The binder covered a patch of the Haliscomenobacter transcription activator effector binding protein where helices, strands and loops presented aromatic and aliphatic side chains, with several charged residues alongside.

Target sequence: MDTIVFDKEIAVCCVAASSFPDDVLAAFQTLHGQLDRKEERQHFGLSHGQDNGGIHYLAAATELNTGEAEALGLDRFTIQKGAYLGITLHDYLKDLGEIGRTFERLLQTPDLDPQGYCLEIYDGKDVQCLVKLKTESVPLPPKLGQPAQRALASAGINTLEDCCRFRETELAKLHGVGPNALTKIKAAMAEHGLYFN

The starting design, an 86-residue minibinder: MKVLYSEELTGKNGERYSAELVEDDNGLNTINVTSDTASLAVLPMEPASELLERAPEIARAIVDFIEDNEDEEAQVSPLMVITRKK

Backbone model:
């Protein structure tokens, strides 16, 4: 099991299966019947649990041009950047049950994003099985001063990640956030690989 | 619809299976394995040329899967549909 970080989003064309698993094959058939240039695309499965205990499943492939899914009358999904927990399975046709067993293991991690999903990335005879992890919360640096703490809280900034929603200039304009507080925030963001908007 | 590969196999208990690799009009490949007691359809994600090179190994692995899982409410993986006769 490895933690894998995606640096960018992936836009996909998709078709929802009418039921899981019985209609997953039909969903891929419908998707592939609408798409050309299949060898130029990555192919995915996307799933999450439903309230009734069932599974919602999307058959998916890379959107090659902006607006392609809409033009074809297909659904669109965005595979999020960020952290995933994953395992690559080799030659999955030789052990068809392995994909399901792998997701059972991955879904036991305490770090699951409760709004996340399972992701399958197909690569020839291999498949990468991934689950979306929650974004870790990093606290604001200590000793920012009471005026800065109140200003940040009033702007809805309670964690270091919250700063990423803003431009640096916007933070600097908050009444109470002075140069010393901003310097501490910038240093902490750099230490954790976080960037202003 | 085209049948690209066909094979008959015998399972552990002498059960006879028919395995076919089929390409539809859109170029999508399926592997269908059937017997008197079960059928399994699988959607491989690799090209037909690579599947044909490995078809006997894949067909045997699918028969083994059917027979190894006959008594389980199987964890059903994507890309396959299994049907068992009573």
């Amino acid at each position: 099991m490895d933690t894998i970080v995606f640096d960018k989003e992936i836009a996909v064309c998709c078709v929802a299966a009418s039921s899981f698993p019985d209609d997953v094959l039909a969903a891929f058939q419908t998707l592939h019947g609408q798409l050309d240039r299949k060898e130029e695309r990555q192919h995915f499965g996307l799933s999450h649990g439903q309230d009734n205990g069932g599974i919602h499943y999307l058959a998916a492939a890379t959107e090659l041009n902006t607006g392609e899914a809409e033009a074809l009358g297909l659904d669109r999904f965005t595979i999020q950047k960020g952290a995933y927990l994953g395992i690559t399975l080799h030659d999955y046709l030789k052990d068809l049950g392995e994909i399901g067993r792998t997701f059972e293991r991955l879904l036991q991690t305490p770090d699951l994003d409760p709004q996340g999903y399972c992701l399958e990335i197909y690569d020839g005879k291999d498949v990468q099985c991934l689950v979306k992890l929650k974004t870790e919360s990093v606290p604001l640096p200590p000793k920012l001063g009471q005026p800065a703490q109140r200003a940040l809280a009033s702007a809805g900034i309670n964690t270091l990640e919250d700063c990423c929603r803003f431009r640096e200039t916007e933070l600097a304009k908050l009444h109470g956030v002075g140069p010393n507080a901003l310097t501490k925030i910038k240093a902490a963001m750099a230490e954790h690989g976080l960037y202003f908007n | 619809m085209k049948v690209l590969y066909s094979e008959e196999l015998t399972g552990k208990n002498g059960e006879r299976y028919s395995a076919e690799l089929v390409e539809d009009d859109n170029g999508l490949n399926t592997i269908n394995v059937t017997s008197d007691t079960a059928s399994l359809a699988v959607l491989p994600m690799e090209p037909a040329s690579e599947l044909l090179e490995r078809a006997p190994e894949i067909a045997r692995a699918i028969v083994d899967f059917i027979e190894d899982n006959e008594d389980e409410e199987a964890q059903v993986s994507p890309l396959m549909v299994i049907t068992r006769k009573k």

Nothing here was measured: the structures were predicted, and each effect on binding reflects a model's assessment of the interface. Every variant was built on, and compared with, the parent sequence, meaning the best design up to that point.

## Variant 1: P78A

P78, in a binder loop, rested against target Y57, I99 and E120. Alanine left predicted binding about the same and was not kept. The binder shifted, and A78 only grazed target Y122, which suggests that the proline's contacts were dispensable in this new position.

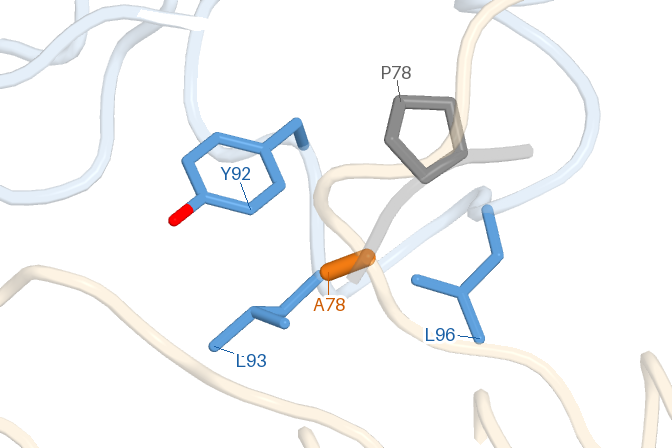
P78A near target Y92, L93 and L96 (blue), with the old side chain gray, the new one orange and the old binder overlaid on the new pose. Each close-up shows one of several predicted models, with close polar atoms joined by dashes; some don't hold up in repeat predictions, and the text doesn't count them.

## Variant 2: P44Y, E57Q and P78K

Binder P44 touched target L93, helix residue E57 formed a salt bridge with target K94, and P78 sat as described above. Together, the substitutions were predicted to impair binding.

Y44 still met target L93, but Q57 had no stable partner and K78 only brushed target P21. The binder moved, and its M45 lost a backbone hydrogen bond to target Y92. The lost polar contacts may have mattered, though no single substitution could be blamed.

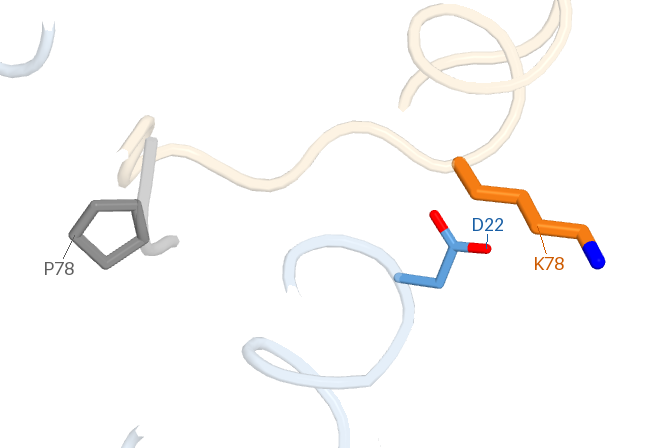
P78K near target D22, with the old binder overlaid on the new pose.

## Variant 3: N26Y and E46Q

In the binder's loops, N26 lay against target G33, and E46 against target G124 and K125. This variant underperformed in silico. Both positions kept those neighbors, and Y26 added a backbone hydrogen bond to target K38, so the contacts did not explain the result. Possibly, neutralizing E46 removed an attraction to the positively charged target K125.

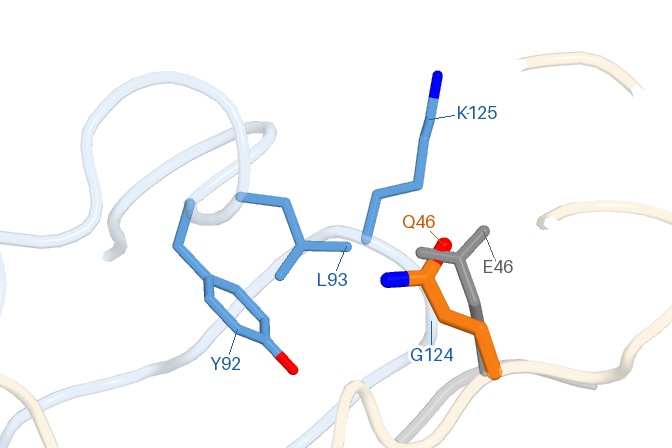
E46Q beside target Y92, L93, G124 and K125.

## Variant 4: E46K and L79I

Binder E46 bordered target G124 and K125, while loop residue L79 sat among target F28, Y92 and Y122. The pair was expected to hurt binding.

K46 contacted target L93 and K125 and hydrogen-bonded to the G124 backbone. I79 traded target F28 for I99, and binder M45 lost its backbone hydrogen bond. Placing a lysine beside a target lysine was a plausible cost, but it was not tested alone.

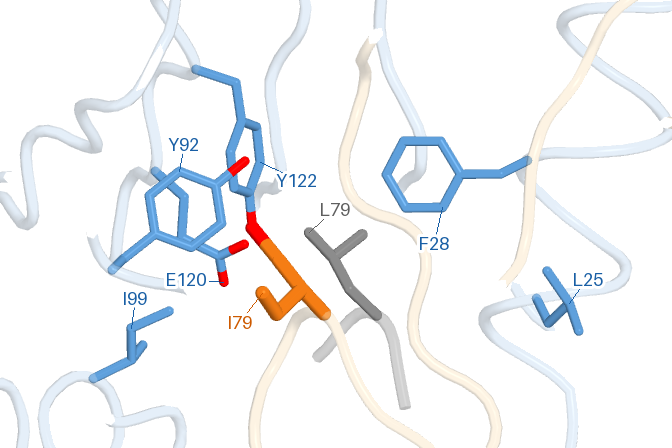
L79I among target L25, F28, Y92, I99, E120 and Y122.

## Variant 5: R54K

R54, on the binder's helix, made a salt bridge with target D91 and leaned on target K125. Lysine was predicted to impair binding. The salt bridge survived but the K125 contact did not, suggesting that arginine's reach and broad guanidinium group offered something beyond charge.

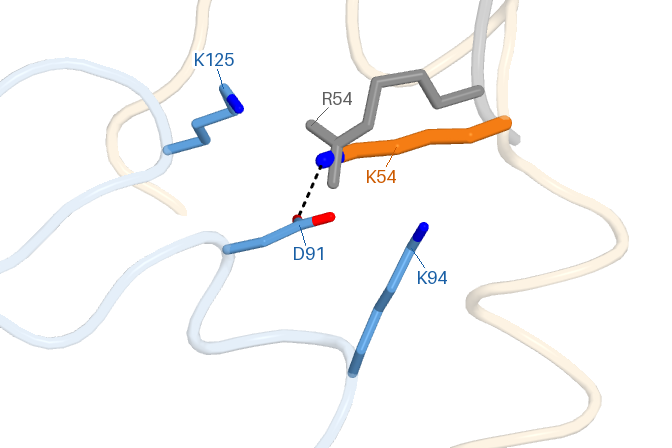
R54K with target D91, K94 and K125.

## Variant 6: L79T

Binder L79 touched three target rings, F28, Y92 and Y122. Threonine made no appreciable difference in silico, and the parent sequence stood. T79 retained only Y122, while binder S77 picked up target I99, so the loop may have compensated for the smaller side chain.

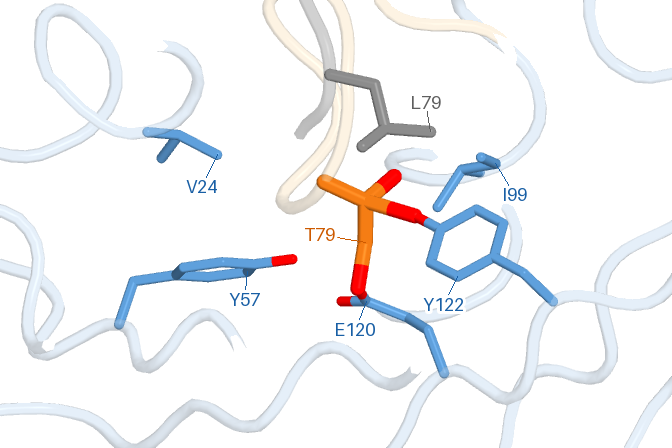
L79T near target V24, Y57, I99, E120 and Y122, with the old binder overlaid on the new pose.

## Variant 7: A74L

Binder loop residue A74 had no consistent contact with the target. Leucine was expected neither to help nor to hurt. Although the pose shifted, L74 found no steady partner either, so the extra hydrophobic bulk apparently went unused.

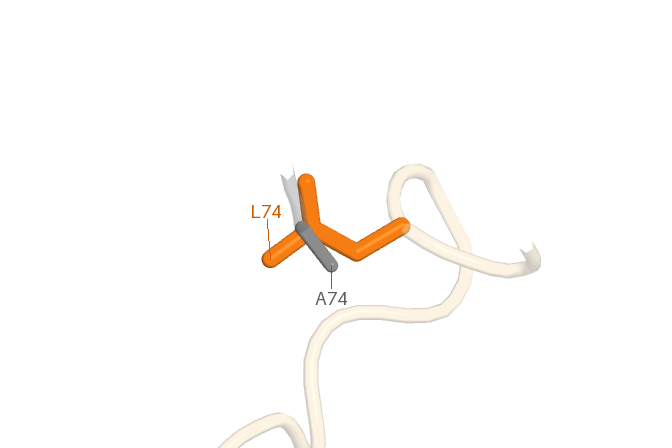
A74L, with no target residue close enough to draw.

## Variant 8: E46D

This substitution shortened binder E46, next to target G124 and K125, by one methylene group. The variant underperformed in silico. D46 only skimmed target L93, G124 and K125, and binder E57 came near the like-charged target D91. Negative charge alone seemed insufficient without glutamate's length.

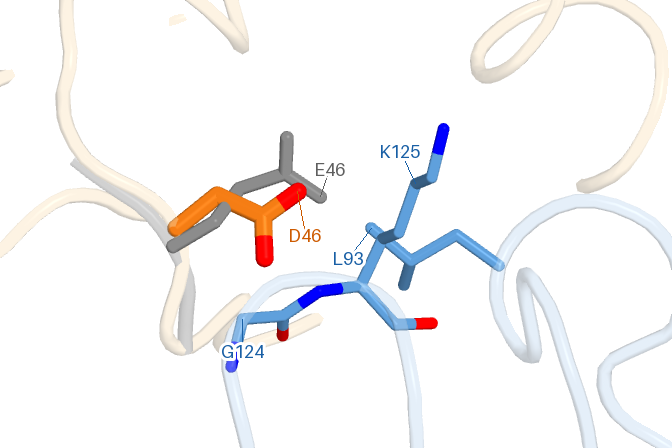
E46D beside target L93, G124 and K125.

## Variant 9: A61I

A61, on the binder's helix, touched target K94. Isoleucine was predicted to improve binding, and this variant became the parent sequence.

I61 still contacted K94, and a larger nonpolar group probably covered more of the lysine's hydrocarbon stem. Elsewhere, binder N26 gained target H32, while binder E57, I58 and L79 lost their packing against target K94, L93 and F28, respectively.

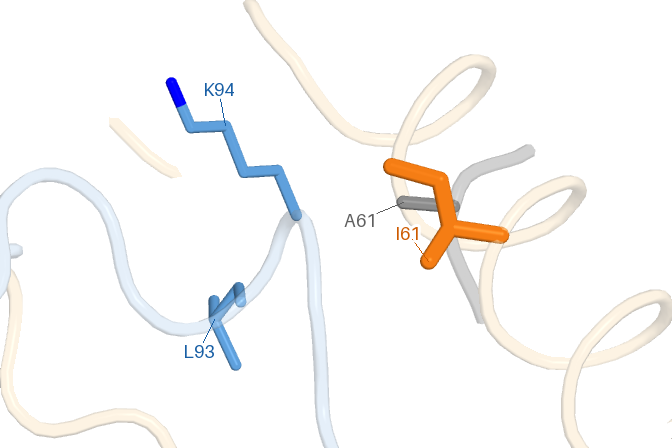
A61I against target L93 and K94.

## Variant 10: L79G

In the new parent sequence, L79 contacted target Y92 and Y122. Removing its side chain left predicted binding essentially unchanged, and glycine was not adopted.

G79 only brushed target P21, V24 and L25. Binder Q75 met target P21, binder V76 moved from target F20 to L96, and binder I61 also reached L96. As with threonine, nearby residues appeared to take up the slack.

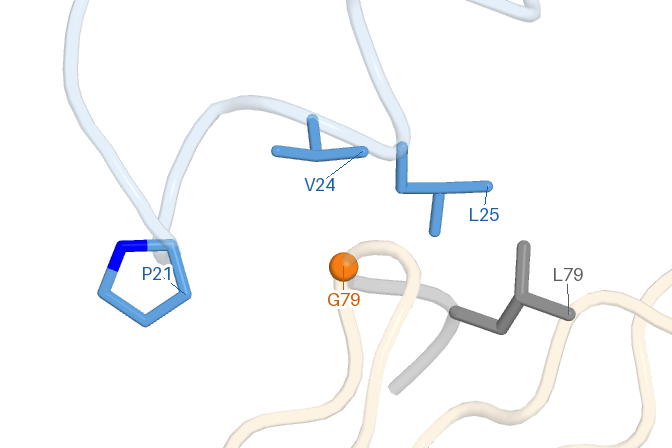
L79G near target P21, V24 and L25, with the old binder overlaid on the new pose.

## Variant 11: D36E, M45F and I58L

Binder loop residue D36 had no steady partner, and helix residue I58 grazed target L93. Binder M45, in a loop, lay against target F28 and Y122 and made a backbone hydrogen bond to Y92. The combination came out level in silico and was dropped.

E36 remained unengaged, L58 settled on L93, and F45 added target H43 but lacked the hydrogen bond. Binder V42 and P78 lost target L96 and I99, respectively, so gains and losses may have cancelled.

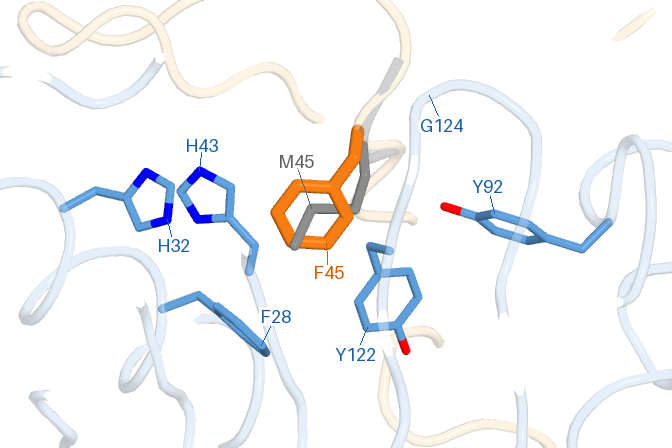
M45F among target F28, H32, H43, Y92, Y122 and G124.

## Variant 12: F65R

F65, on the binder's helix, covered target L96. Arginine here was expected to hurt binding. R65 gave up that contact and sat near target R101, probably exchanging hydrophobic packing for repulsion between positive charges.

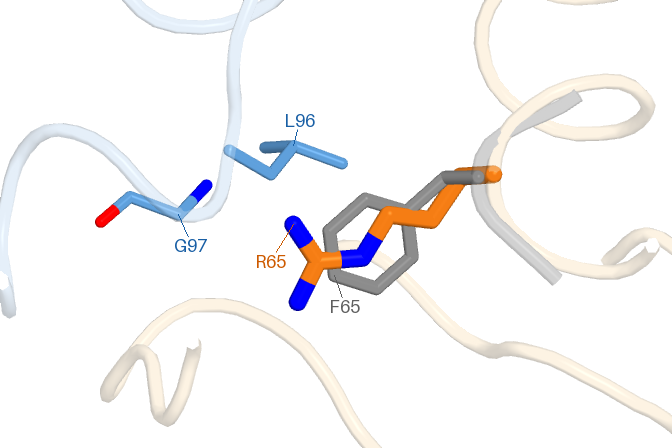
F65R beside target L96 and G97.

## Variant 13: L28Q, I62K and L79M

Binder strand residue L28 rested on target Q29 and H32, helix residue I62 grazed target L96, and L79 met target Y92 and Y122. These substitutions were predicted to impair binding severely.

The binder could not be placed reliably, leaving no new contacts to interpret. Since position 79 had tolerated threonine and glycine, a lysine near the nonpolar target L96 was a reasonable suspect, though neither of the other substitutions could be cleared.

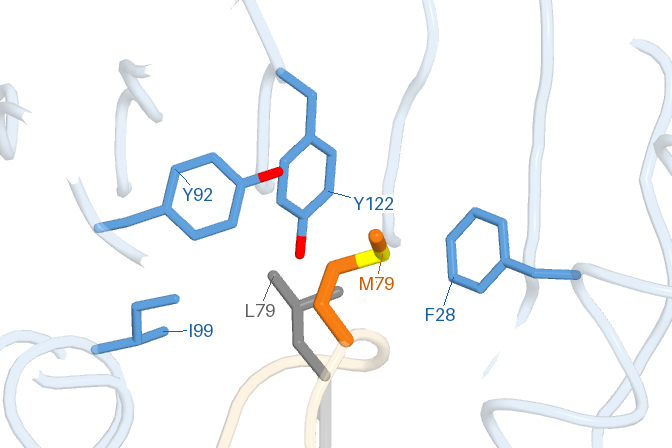
L79M with target F28, Y92, I99 and Y122.

## Variant 14: F65L

Binder F65, the ring over target L96, was replaced this time by a smaller hydrophobic residue. The variant underperformed by a wide margin in silico. L65 still touched L96, and binder N26 lost target H32, which hardly accounted for so large a drop. Taken with the arginine result, it suggested that phenylalanine's size or flat shape mattered.

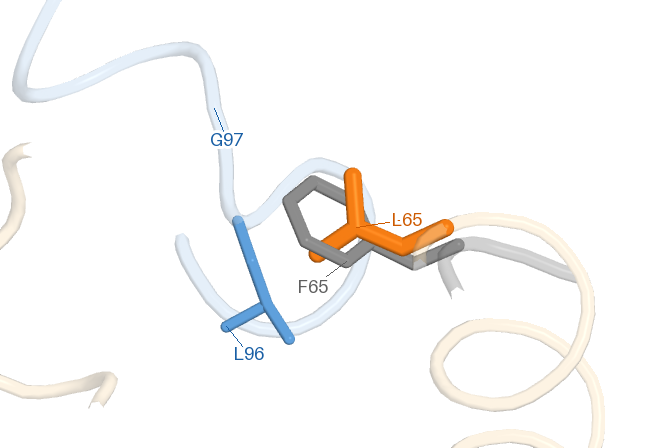
F65L beside target L96 and G97.

## Variant 15: A41I, M45F and V81K

On the binder's strands, A41 barely reached target L25 and V81 touched target D22, while loop residue M45 held target F28, Y92 and Y122. This set was expected to help binding, and all three substitutions joined A61I in the parent sequence.

I41 packed against L25, K81 stayed on D22, and F45 added target H43, this time keeping the backbone hydrogen bond to Y92. Binder L40 gained target L96, and binder E46 formed a backbone-to-backbone hydrogen bond with target G124. Fuller hydrophobic packing was a likely reason, but M45F had also appeared in a neutral variant, so the credit belonged to the set.

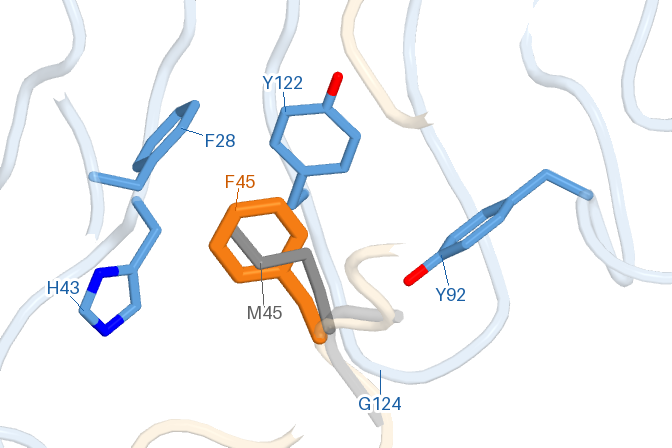
M45F among target F28, H43, Y92, Y122 and G124.

## Variant 16: S49D and V76I

Binder helix residue S49 had no lasting target contact, and loop residue V76 lay on target F20. Predicted binding held steady, and neither substitution was kept. D49 stayed unengaged and I76 remained on F20. Binder E57 gained a salt bridge with target K94 while binder K81 lost target D22, perhaps an even trade.

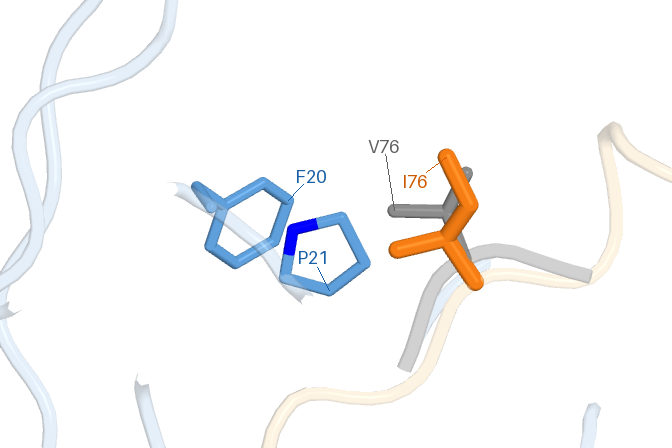
V76I beside target F20 and P21.

## Variant 17: L28N and I61Y

Binder L28 contacted target Q29 and H32, and I61 contacted target K94. The pair outperformed the parent sequence in silico, and both were kept.

N28 retained only H32, whereas Y61 spanned target L93 and K94. Binder S77 gained a hydrogen bond to the target L96 backbone, although binder N26, P44 and E46 each lost a contact. The tyrosine's broader coverage fitted the earlier benefit of enlarging position 61, but its effect could not be separated from that of L28N.

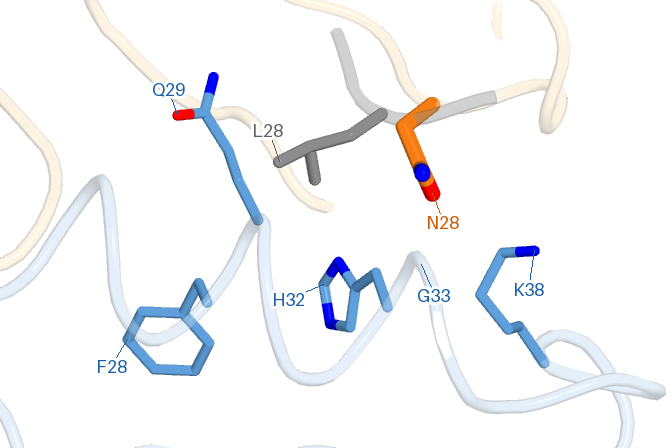
L28N near target F28, Q29, H32, G33 and K38.

## The final design and what the target favored

Variant 17 was the best overall, carrying L28N, A41I, M45F, A61Y and V81K. It was predicted to bind far better than the starting design, and its interface was modelled with confidence.

Final sequence: MKVLYSEELTGKNGERYSAELVEDDNGNNTINVTSDTASLIVLPFEPASELLERAPEIARYIVDFIEDNEDEEAQVSPLMKITRKK

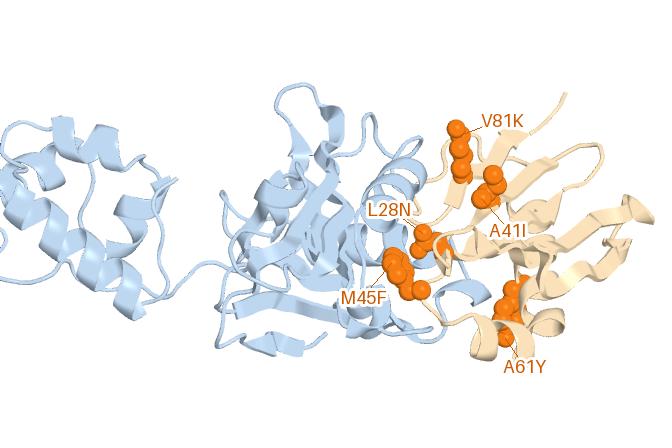
The final complex, with the target pale blue, the binder pale orange and side chains that differ from the start as orange spheres.

The predictions favored large side chains on the binder's helix facing target L93, K94 and L96: isoleucine or tyrosine at 61, and phenylalanine at 65. Binder L40, V42 and M80 also gathered around target L96. A second hydrophobic group, binder I41, L43 and F45, covered target L25, F28, H43 and Y122, though the substitutions there were supported only in combination. Hydrogen bonds from the binder's F45 backbone to target Y92, and from binder S77 to the target L96 backbone, accompanied this packing.

At the charged positions, the predictions favored long side chains, with glutamate at binder 46 beside target K125 and arginine at 54 paired with target D91. Binder loop positions 74, 78 and 79 tolerated single substitutions without predicted gain. The changes to avoid were shortening E46 or R54 and replacing F65 with leucine or arginine. Less certainly, the predictions also argued against removing the negative charge at 46 or putting lysine at 62, next to target L96.